The target is addiction module toxin RelE, from Spirochaetota, and the binder is a nanobody; both chains are numbered sequentially from the first residue shown, not by an antibody numbering scheme.

Target sequence: MPTFEKQWKEANLSDDDLKDLEVFLCEHPEAGDLIQGTGGLRKLRWSIPGKGKSGGIRTLYVDFAAYEQIHMITCFRKANKESLSKAEKQSIKSLIDQIKDNLRKKRSSK

Starting nanobody sequence: QVQLVETGGGLVQPGGSLRLSCTASGFTLSNTMSTWYRQAPGKQRELVAVIFSSRGNTNYTDSVRGRFTISRDNTKNMVYLQMNSLKPEDTAVYYCNVKGSGSWGQGTQVTVSS

Co-folded model of the target and the binder:
């Protein structure tokens, strides 16, 4: 999977756009819809103004509430991608499990 | 001191339209995130729409997507919620909130009834 930062720039989104989204998700971590089979991935639908259907953006993230962290996993323009494939969901589940394990290890090593 | 005033509510028939307005005093809306919430009787307040501070990117809850439009008029320091194709399920008190204001207004009642 390409990094979130690479996907964000390829969607022509700025650092200011990301700051806005981070503030919003901190206040509304449940705003995105849960994607079954991924271990907690959520999809947030939002739009760039004045672009109609081509302004649609999807941001995929996980809220690790026990660790007070939100992890941005990937993003894409709706015009370029409709949904995640089965293989992509499996890959993301493995990544989420890895992140959970790393967070657990950091807490235990203290 | 920041004060928020919501206006534009009323009684409409299903399929009708209303435009809600939110006016802020003591605060510039163009530089911050603005949000519309609603609360129906006996239910918790829920998010309806957000307009972000940077270039005005938007998000909507699924039940209103395609029917409601949030917008901002920087020259009037106002945020709007255009509500089209109204349904009885949209009946609620609507509140605006502005990130960093620390305030809620009184809200404006929207009633959709035949």

Every structure described here, and every gain, loss or tie between designs, is a computed estimate and not a laboratory measurement.

The first step makes two substitutions in the starting nanobody: phenylalanine 52 to glycine, and lysine 99 to tyrosine. Phe52 lies in CDR2 and rests against Asp20, Leu21 and Phe24 of the target. Lys99, in CDR3, packs against the target's Val23 and Glu27 and forms a salt bridge with Glu27. The Gly52/Tyr99 variant binds the target worse, probably. Neither new residue settles into a reliable position in the model. Glycine has no side chain to replace the phenyl ring, and tyrosine lacks lysine's positive charge, so both changes may contribute; the pair can't be separated. The starting design stays the best design so far.

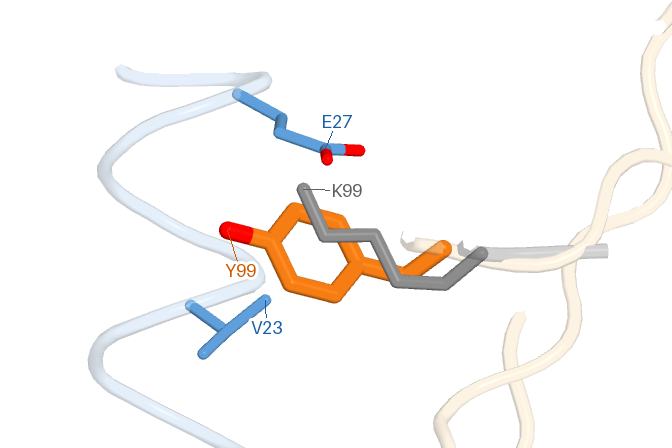
Close-up of lysine 99 to tyrosine, with the old side chain in gray, the new one in orange and the target's Val23 and Glu27 in blue. Throughout, dashed lines are the polar contacts of just the one model drawn; the discussion ignores those that don't recur across predictions.

The second step pairs serine 53 to arginine with lysine 99 to glutamate. Ser53, in CDR2, hydrogen-bonds to the target's Asp20 through both its side chain and its backbone, while Lys99 still has its salt bridge with Glu27. For the Arg53/Glu99 variant, the predicted binding affinity improves. Arg53 now packs on Asp20 and forms a salt bridge with it, whereas Glu99 only grazes Val23. Nearby, the binder's Ser54 gives up its packing on Asp16 and its hydrogen bond to Asp17. A positive charge at 53 plausibly suits this acidic stretch of the target's helix, though the two substitutions arrive together and the credit can't be assigned. Both are carried forward.

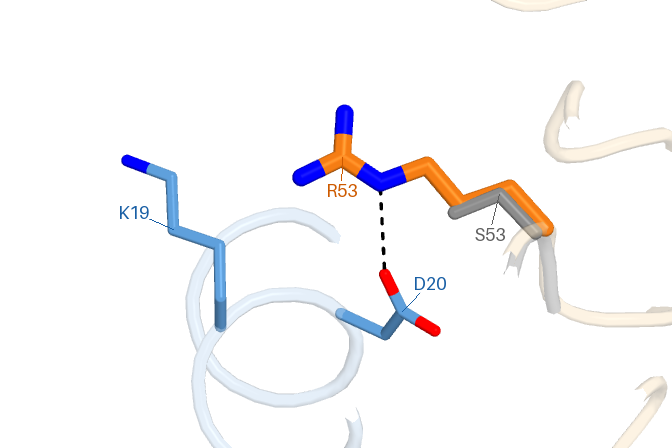
Close-up of serine 53 to arginine, with the target's Lys19 and Asp20.

Next come valine 50 to phenylalanine and phenylalanine 52 to asparagine, both in CDR2. Val50 packs on the target's Phe24, and Phe52 covers Asp20, Leu21 and that same Phe24. The Phe50/Asn52 variant's affinity probably sinks far below that of the best design so far. The model finds no dependable placement for either new side chain. Asparagine is polar and a poor stand-in for an aromatic ring beside Leu21 and Phe24, which may be part of the trouble, but the larger residue at 50 could matter as much. The best design is unchanged.

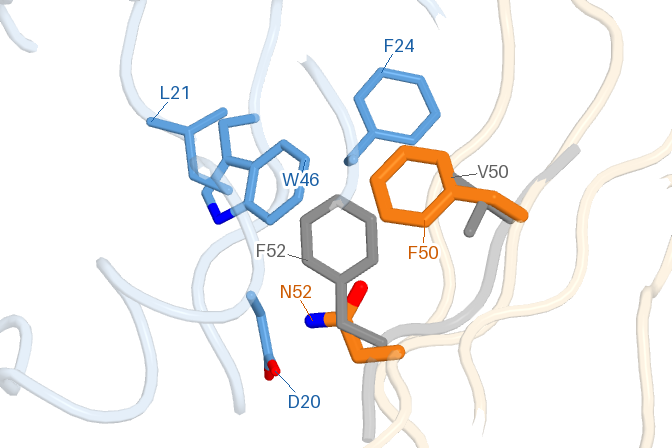
Close-up of phenylalanine 52 to asparagine and valine 50 to phenylalanine, with the target's Asp20, Leu21, Phe24 and Trp46.

The fourth step tries phenylalanine 52 to isoleucine together with glycine 56 to tyrosine. Phe52 has the contacts just described; Gly56, also in CDR2, makes only a slight contact with the target's Pro49. Against the target, the Ile52/Tyr56 form is predicted to perform far worse than the best design so far. Again, neither replacement can be placed with confidence. Isoleucine is still hydrophobic but lacks the aromatic ring, and tyrosine puts a large side chain where there was none; either could be costly, and the step doesn't say which. Nothing is carried forward.

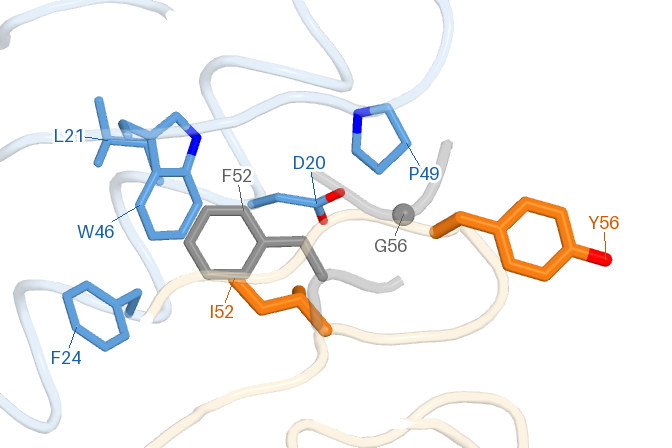
Close-up of phenylalanine 52 to isoleucine and glycine 56 to tyrosine, with the target's Asp20, Leu21, Phe24, Trp46 and Pro49.

A single substitution follows: valine 50 to tryptophan. Val50 is a small hydrophobic residue whose contact is with the target's Phe24. With Trp50 in place, the target is engaged much worse than by the best design so far, according to the model. The indole side chain has no trustworthy position. Since both residues are largely hydrophobic, the likelier problem is size: the space that valine occupies may not admit so large a group. Valine stays.

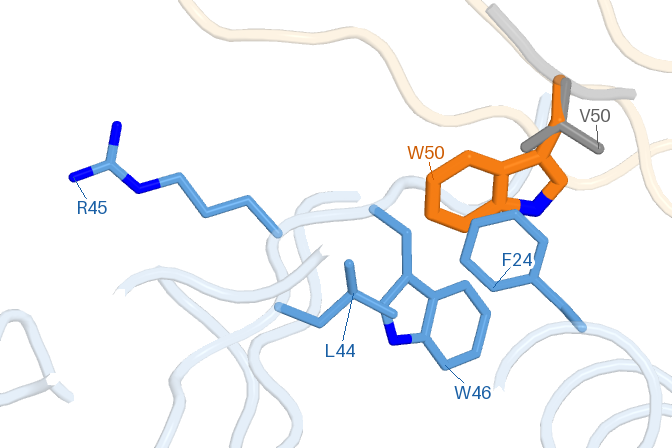
Close-up of valine 50 to tryptophan, with the target's Phe24, Leu44, Arg45 and Trp46.

The sixth step changes glycine 56 to alanine, adding just one methyl group at the residue that lightly meets the target's Pro49. The Ala56 variant will lose a large amount of affinity for the target, the prediction says. Ala56 still makes the same slight contact with Pro49, and the only other recorded difference is that the binder's Arg55 no longer packs on the target's Ile48. That is a small change beside so large a predicted drop, so the contacts don't really explain it. Glycine stays.

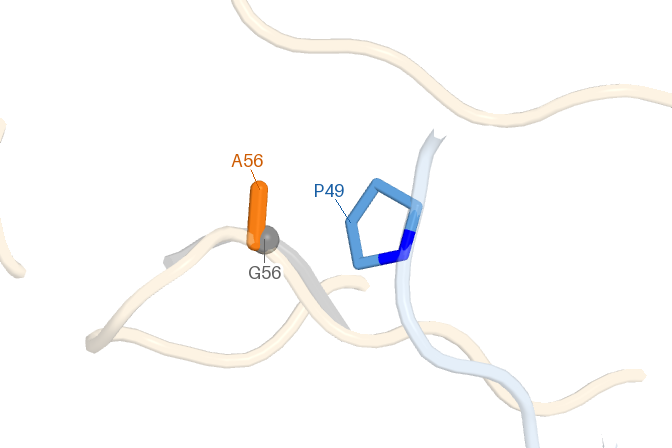
Close-up of glycine 56 to alanine, with the target's Pro49.

The same position is tested again with glycine 56 to methionine, a long, flexible hydrophobic side chain in place of none, with Pro49 as the nearby target residue. The Met56 variant binds the target far worse, probably. Methionine finds no settled place against the target. Greasy character alone evidently doesn't earn a contact here in the model, and the added bulk is a plausible cost. The best design so far still has Gly56.

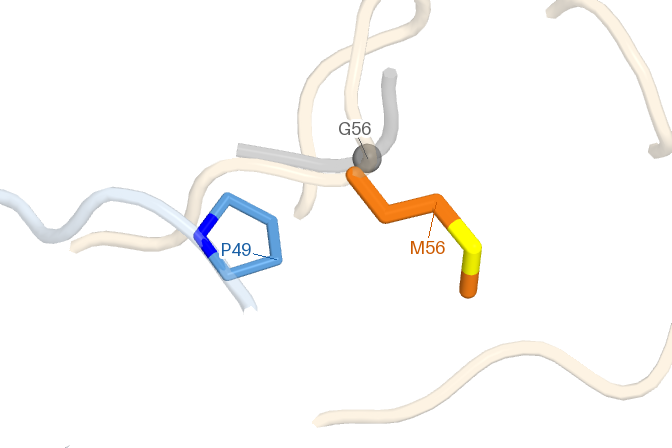
Close-up of glycine 56 to methionine, with the target's Pro49.

Attention moves to CDR1 with methionine 33 to leucine. Met33 packs on the target's Phe24. For the Leu33 variant, the predicted binding affinity declines sharply. The leucine can't be positioned with confidence, so its contact with Phe24 can't be relied on. The two side chains are both hydrophobic and not very different in size, and the contacts give no clear reason for such a large loss. Methionine is kept.

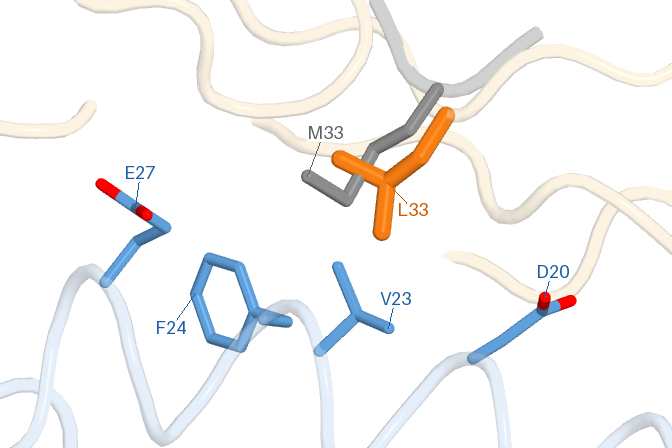
Close-up of methionine 33 to leucine, with the target's Asp20, Val23, Phe24 and Glu27.

The ninth step combines phenylalanine 52 to alanine with threonine 58 to glutamate. Phe52 rests on Asp20, Leu21 and Phe24 of the target; Thr58, at the far end of CDR2, pairs backbone to backbone with the target's Ser47. The Ala52/Glu58 variant's affinity probably sinks far below that of the best design so far. Neither new residue has a dependable position. Alanine removes most of the hydrophobic surface that phenylalanine offers, a likely handicap, while glutamate introduces a charge at 58; their shares in the loss remain unknown. Both substitutions are dropped.

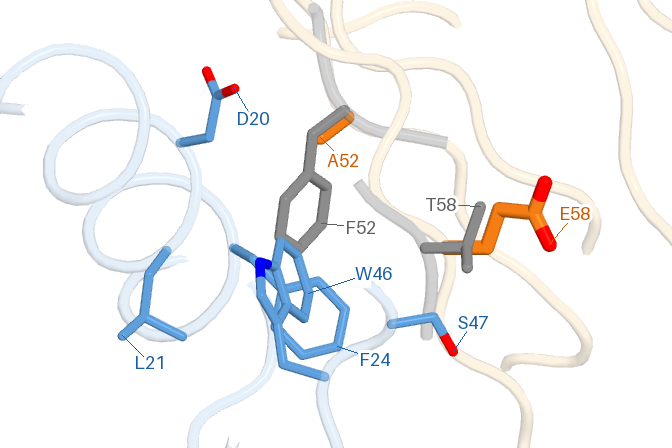
Close-up of phenylalanine 52 to alanine and threonine 58 to glutamate, with the target's Asp20, Leu21, Phe24, Trp46 and Ser47.

Now the two residues gained in the second step are altered: arginine 53 to serine, which restores the starting residue, and glutamate 99 to aspartate. Arg53 packs on the target's Asp20 and holds a salt bridge with it; Glu99 only brushes Val23. Against the target, the Ser53/Asp99 form is predicted to perform far worse than the best design so far. Both new side chains lack a reliable pose. Serine carries no charge to answer Asp20, which probably hurts, whereas aspartate keeps the charge of glutamate and is merely shorter. Even so, the paired change leaves the blame shared. Arg53 and Glu99 stay.

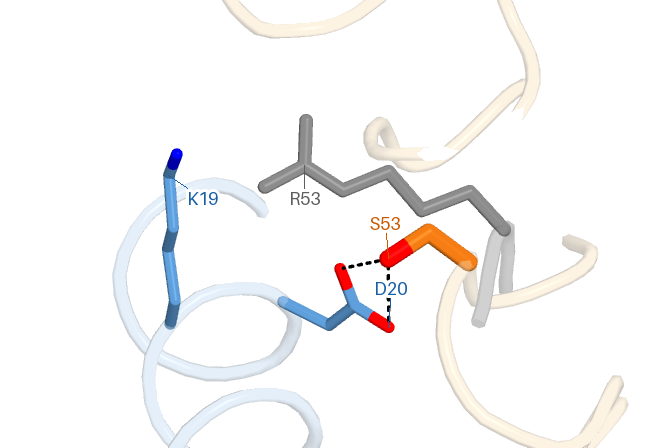
Close-up of arginine 53 to serine, with the target's Lys19 and Asp20.

Arginine 53 is then changed by itself, to proline. The contacts at stake are its packing and salt bridge with the target's Asp20. With Pro53 in place, the target is engaged much worse than by the best design so far, in the model's estimate. Proline can't be placed with confidence and, being uncharged, can't form the salt bridge. This step isolates position 53, so the predicted loss belongs to replacing arginine with proline, and the missing charge is a reasonable part of the explanation. Arg53 is retained.

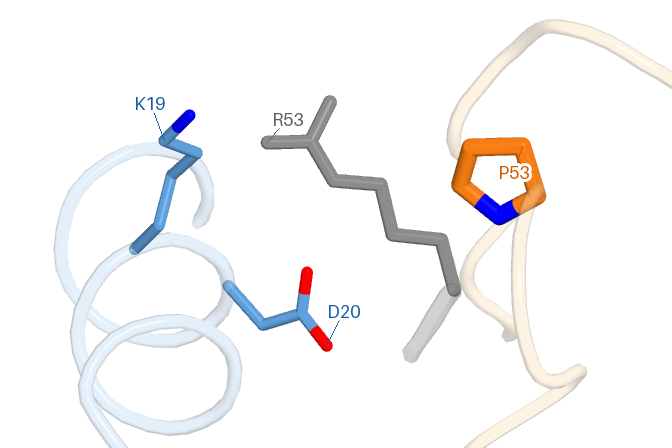
Close-up of arginine 53 to proline, with the target's Lys19 and Asp20.

The twelfth step substitutes asparagine 57 to leucine. Asn57, in CDR2, hydrogen-bonds to the target's Asp17 and packs on Trp46. The Leu57 variant will gain affinity for the target, the prediction says. Leu57 packs on the target's Leu13, Trp46 and Ile48. Elsewhere, Met33 adds contacts with Asp20 and Val23, and Val50 adds one with Trp46. There are losses too: Ser54 gives up its side-chain and backbone hydrogen bonds to Asp20, and Arg55 its salt bridge with Asp17. A hydrophobic side chain probably fits better among these mostly hydrophobic neighbors, enough to outweigh the polar contacts lost. Leu57 is carried forward, alongside Arg53 and Glu99.

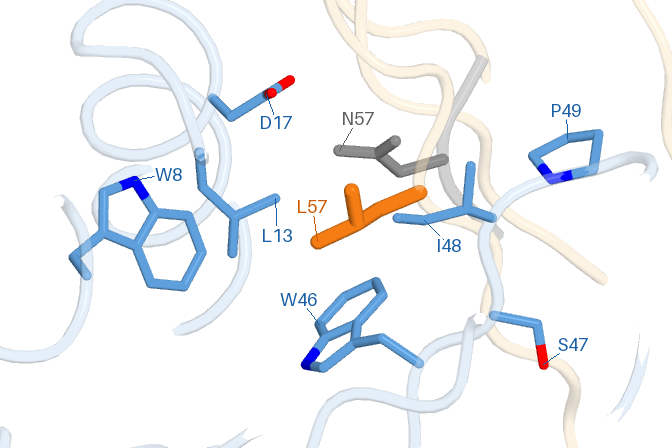
Close-up of asparagine 57 to leucine, with the target's Trp8, Leu13, Asp17, Trp46, Ser47, Ile48 and Pro49.

In this new setting, valine 50 to tryptophan is tried once more. Val50 now touches both Phe24 and Trp46 of the target. The Trp50 variant binds the target far worse, probably. As before, the tryptophan has no settled position, and its size remains the likeliest difficulty. The changed surroundings, with Leu57 present, don't make room for it in the prediction, and Val50 stays.

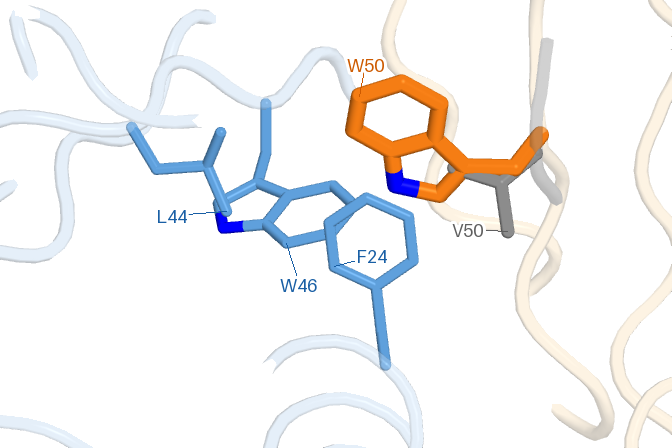
Close-up of valine 50 to tryptophan, with the target's Phe24, Leu44 and Trp46.

The next step joins leucine 29 to valine, in CDR1, with asparagine 59 to isoleucine, in CDR2. Leu29 has no steady contact with the target. Asn59 uses its side chain to hydrogen-bond to the backbone of the target's Arg45, and it packs on Trp46. For the Val29/Ile59 variant, the predicted binding affinity declines sharply. Val29 is as remote from the target as Leu29 was, while Ile59 packs on Phe24, Leu44 and Trp46. Arg55 forms a salt bridge with Asp17, and Leu57 also packs on Asp17, but Val50 loses Trp46, Ser54 loses hydrogen bonds to Ser14 and Asp17, and Glu99 comes near the like-charged Asp20. With contacts both won and lost, the size of the drop isn't clearly explained. Neither substitution is kept.

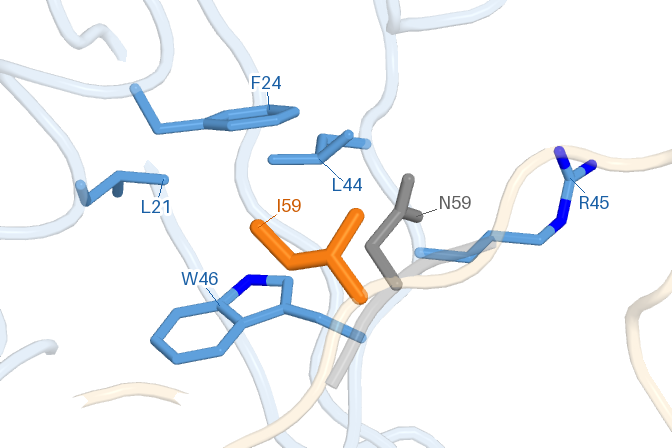
Close-up of asparagine 59 to isoleucine, with the target's Leu21, Phe24, Leu44, Arg45 and Trp46.

Asparagine 59 to isoleucine returns, this time with leucine 57 to asparagine, which restores the starting residue at 57. Leu57 packs on the target's Leu13, Trp46 and Ile48; Asn59 has its hydrogen bond to the backbone of Arg45 and its packing on Trp46. The Asn57/Ile59 variant's affinity probably stays level with that of the best design so far. Asn57 hydrogen-bonds to Asp17 and packs on Trp46, and Ile59 again covers Phe24, Leu44 and Trp46. Arg55 gains a salt bridge with Asp17 and packing on Ile48, while Met33 loses Asp20 and Val23, and Leu47 loses His28. The gains and losses may roughly cancel. A tie changes nothing, so Leu57 and Asn59 remain.

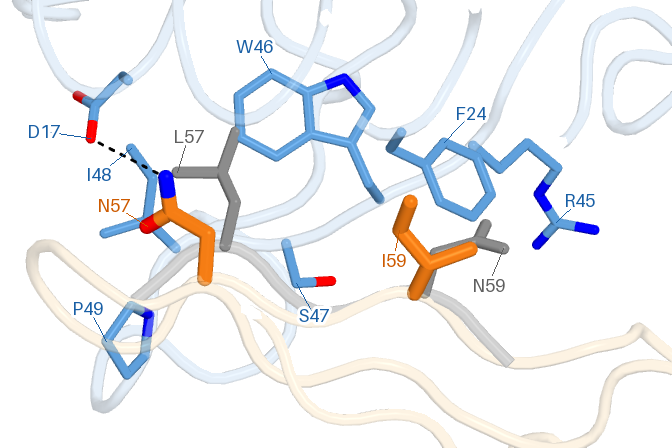
Close-up of leucine 57 to asparagine and asparagine 59 to isoleucine, with the target's Asp17, Phe24, Arg45, Trp46, Ser47, Ile48 and Pro49.

The sixteenth step puts valine 50 to tryptophan together with asparagine 59 to isoleucine. Val50 packs on the target's Phe24 and Trp46, and Asn59 keeps the contacts already given. Against the target, the Trp50/Ile59 form is predicted to perform worse than the best design so far. This time the tryptophan has a position, against Phe24 and His28, and Ile59 packs on Phe24, Leu44 and Trp46. Arg55 and Leu57 both engage Asp17, and Arg65 hydrogen-bonds to the backbone of the target's Arg45. However, Met33 and Phe52 lose their contacts with Phe24, and Arg53 loses its packing on Asp16. The bulky tryptophan may be taking space on Phe24 at its neighbors' expense. The best design is unchanged.

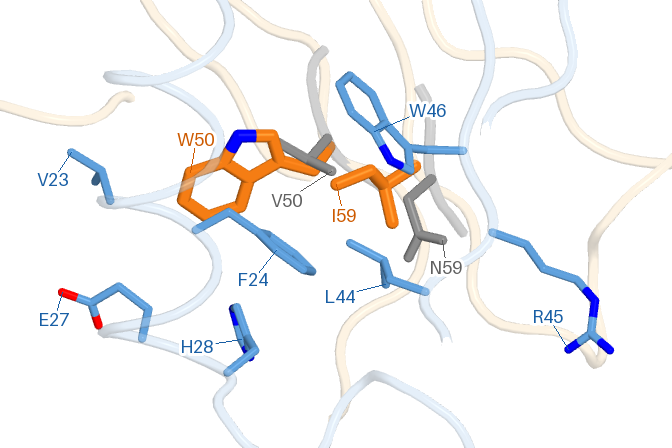
Close-up of asparagine 59 to isoleucine and valine 50 to tryptophan, with the target's Val23, Phe24, Glu27, His28, Leu44, Arg45 and Trp46.

Next are threonine 32 to arginine, in CDR1, and asparagine 59 to glutamate. Thr32 just reaches the target's Asp20, and Asn59 holds the backbone of Arg45 and packs on Trp46. With Arg32 and Glu59 in place, the target is engaged much worse than by the best design so far, by the model's reckoning. Neither side chain finds a reliable position. An arginine near Asp20 looks sensible on charge alone, yet no such contact is established; glutamate's charge may sit poorly beside Trp46. The step can't separate the two effects, and both residues revert.

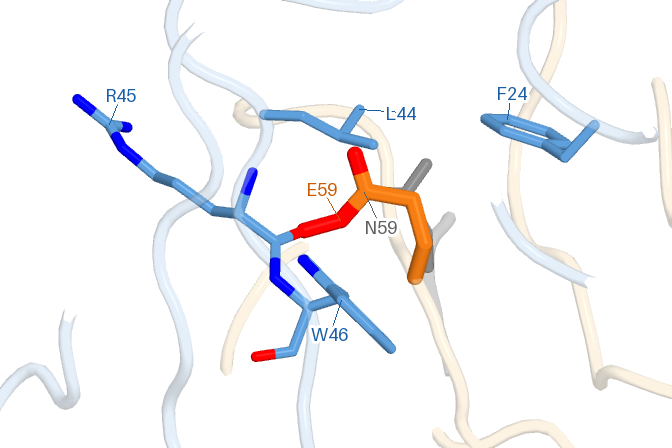
Close-up of asparagine 59 to glutamate, with the target's Phe24, Leu44, Arg45 and Trp46.

The last step makes two modest substitutions, leucine 57 to isoleucine and threonine 58 to valine. Leu57 packs on Leu13, Trp46 and Ile48 of the target. Thr58 pairs backbone to backbone with Ser47 and adds a side-chain hydrogen bond to that residue's backbone. The Ile57/Val58 variant will keep the affinity of the best design so far, the prediction says. Ile57 packs on Asp17 and Trp46; Val58 retains the backbone pairing and packs on Ser47 and Pro49. Phe52 loses Phe24, and Arg55 loses its backbone hydrogen bond to Asp17 and its packing there. Both replacements are hydrophobic and of similar size to the originals, which may be why the pair is tolerated. With no predicted gain, neither is adopted.

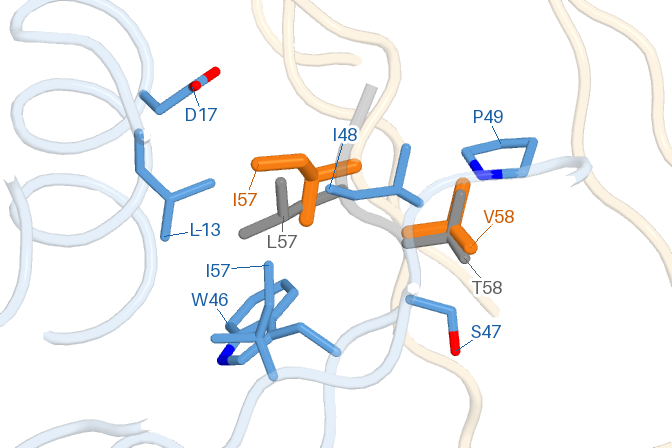
Close-up of leucine 57 to isoleucine and threonine 58 to valine, with the target's Leu13, Asp17, Trp46, Ser47, Ile48 and Pro49.

The overall best is therefore the design from the twelfth step, which differs from the start by Arg53, Leu57 and Glu99. It is predicted to bind far better than the starting nanobody, with moderate confidence in the modelled interface.

Final nanobody sequence: QVQLVETGGGLVQPGGSLRLSCTASGFTLSNTMSTWYRQAPGKQRELVAVIFRSRGLTNYTDSVRGRFTISRDNTKNMVYLQMNSLKPEDTAVYYCNVEGSGSWGQGTQVTVSS

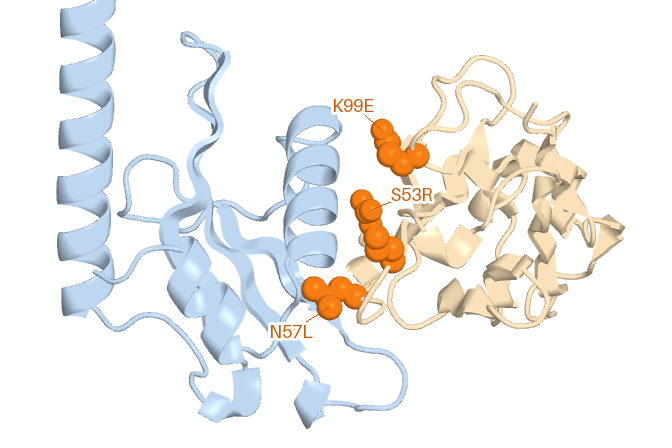
The whole final complex, with the target in pale blue, the binder in pale orange and the side chains that differ from the start as orange spheres.

What the predictions favor for this target is a CDR2 that meets two kinds of surface at once. Toward the acidic helix residues Asp16, Asp17 and Asp20, they favor a positive charge at position 53: arginine arrives with a gain, and proline alone in its place is costly. Toward Leu13, Trp46 and Ile48, they favor a hydrophobic side chain at 57. Leucine gives a clear predicted gain there by itself, although isoleucine or asparagine can tie with it when a neighboring residue changes too.

Around the target's Phe24, the advice is to keep Met33, Val50 and Phe52. Leucine at 33 is predicted to be much worse, for no evident reason. Tryptophan at 50 loses every time it is tried, so a compact residue seems best. Glycine, asparagine, isoleucine and alanine at 52 all appear in losing designs, but always with a second substitution, so the case for the aromatic ring is strong without being isolated. Gly56 is best left alone, since even alanine is predicted to be costly.

Along the target's strand, Thr58 keeps its backbone pairing with Ser47, and valine seems acceptable there, at least alongside isoleucine 57. Asn59 is a sound default: isoleucine there ranges from a tie to a large loss depending on its partner, and glutamate appears only in a losing pair. Position 99 stays open, because glutamate comes in with Arg53 and is never tested separately; it touches Val23 but lies near the like-charged Glu27, so its own contribution is unknown.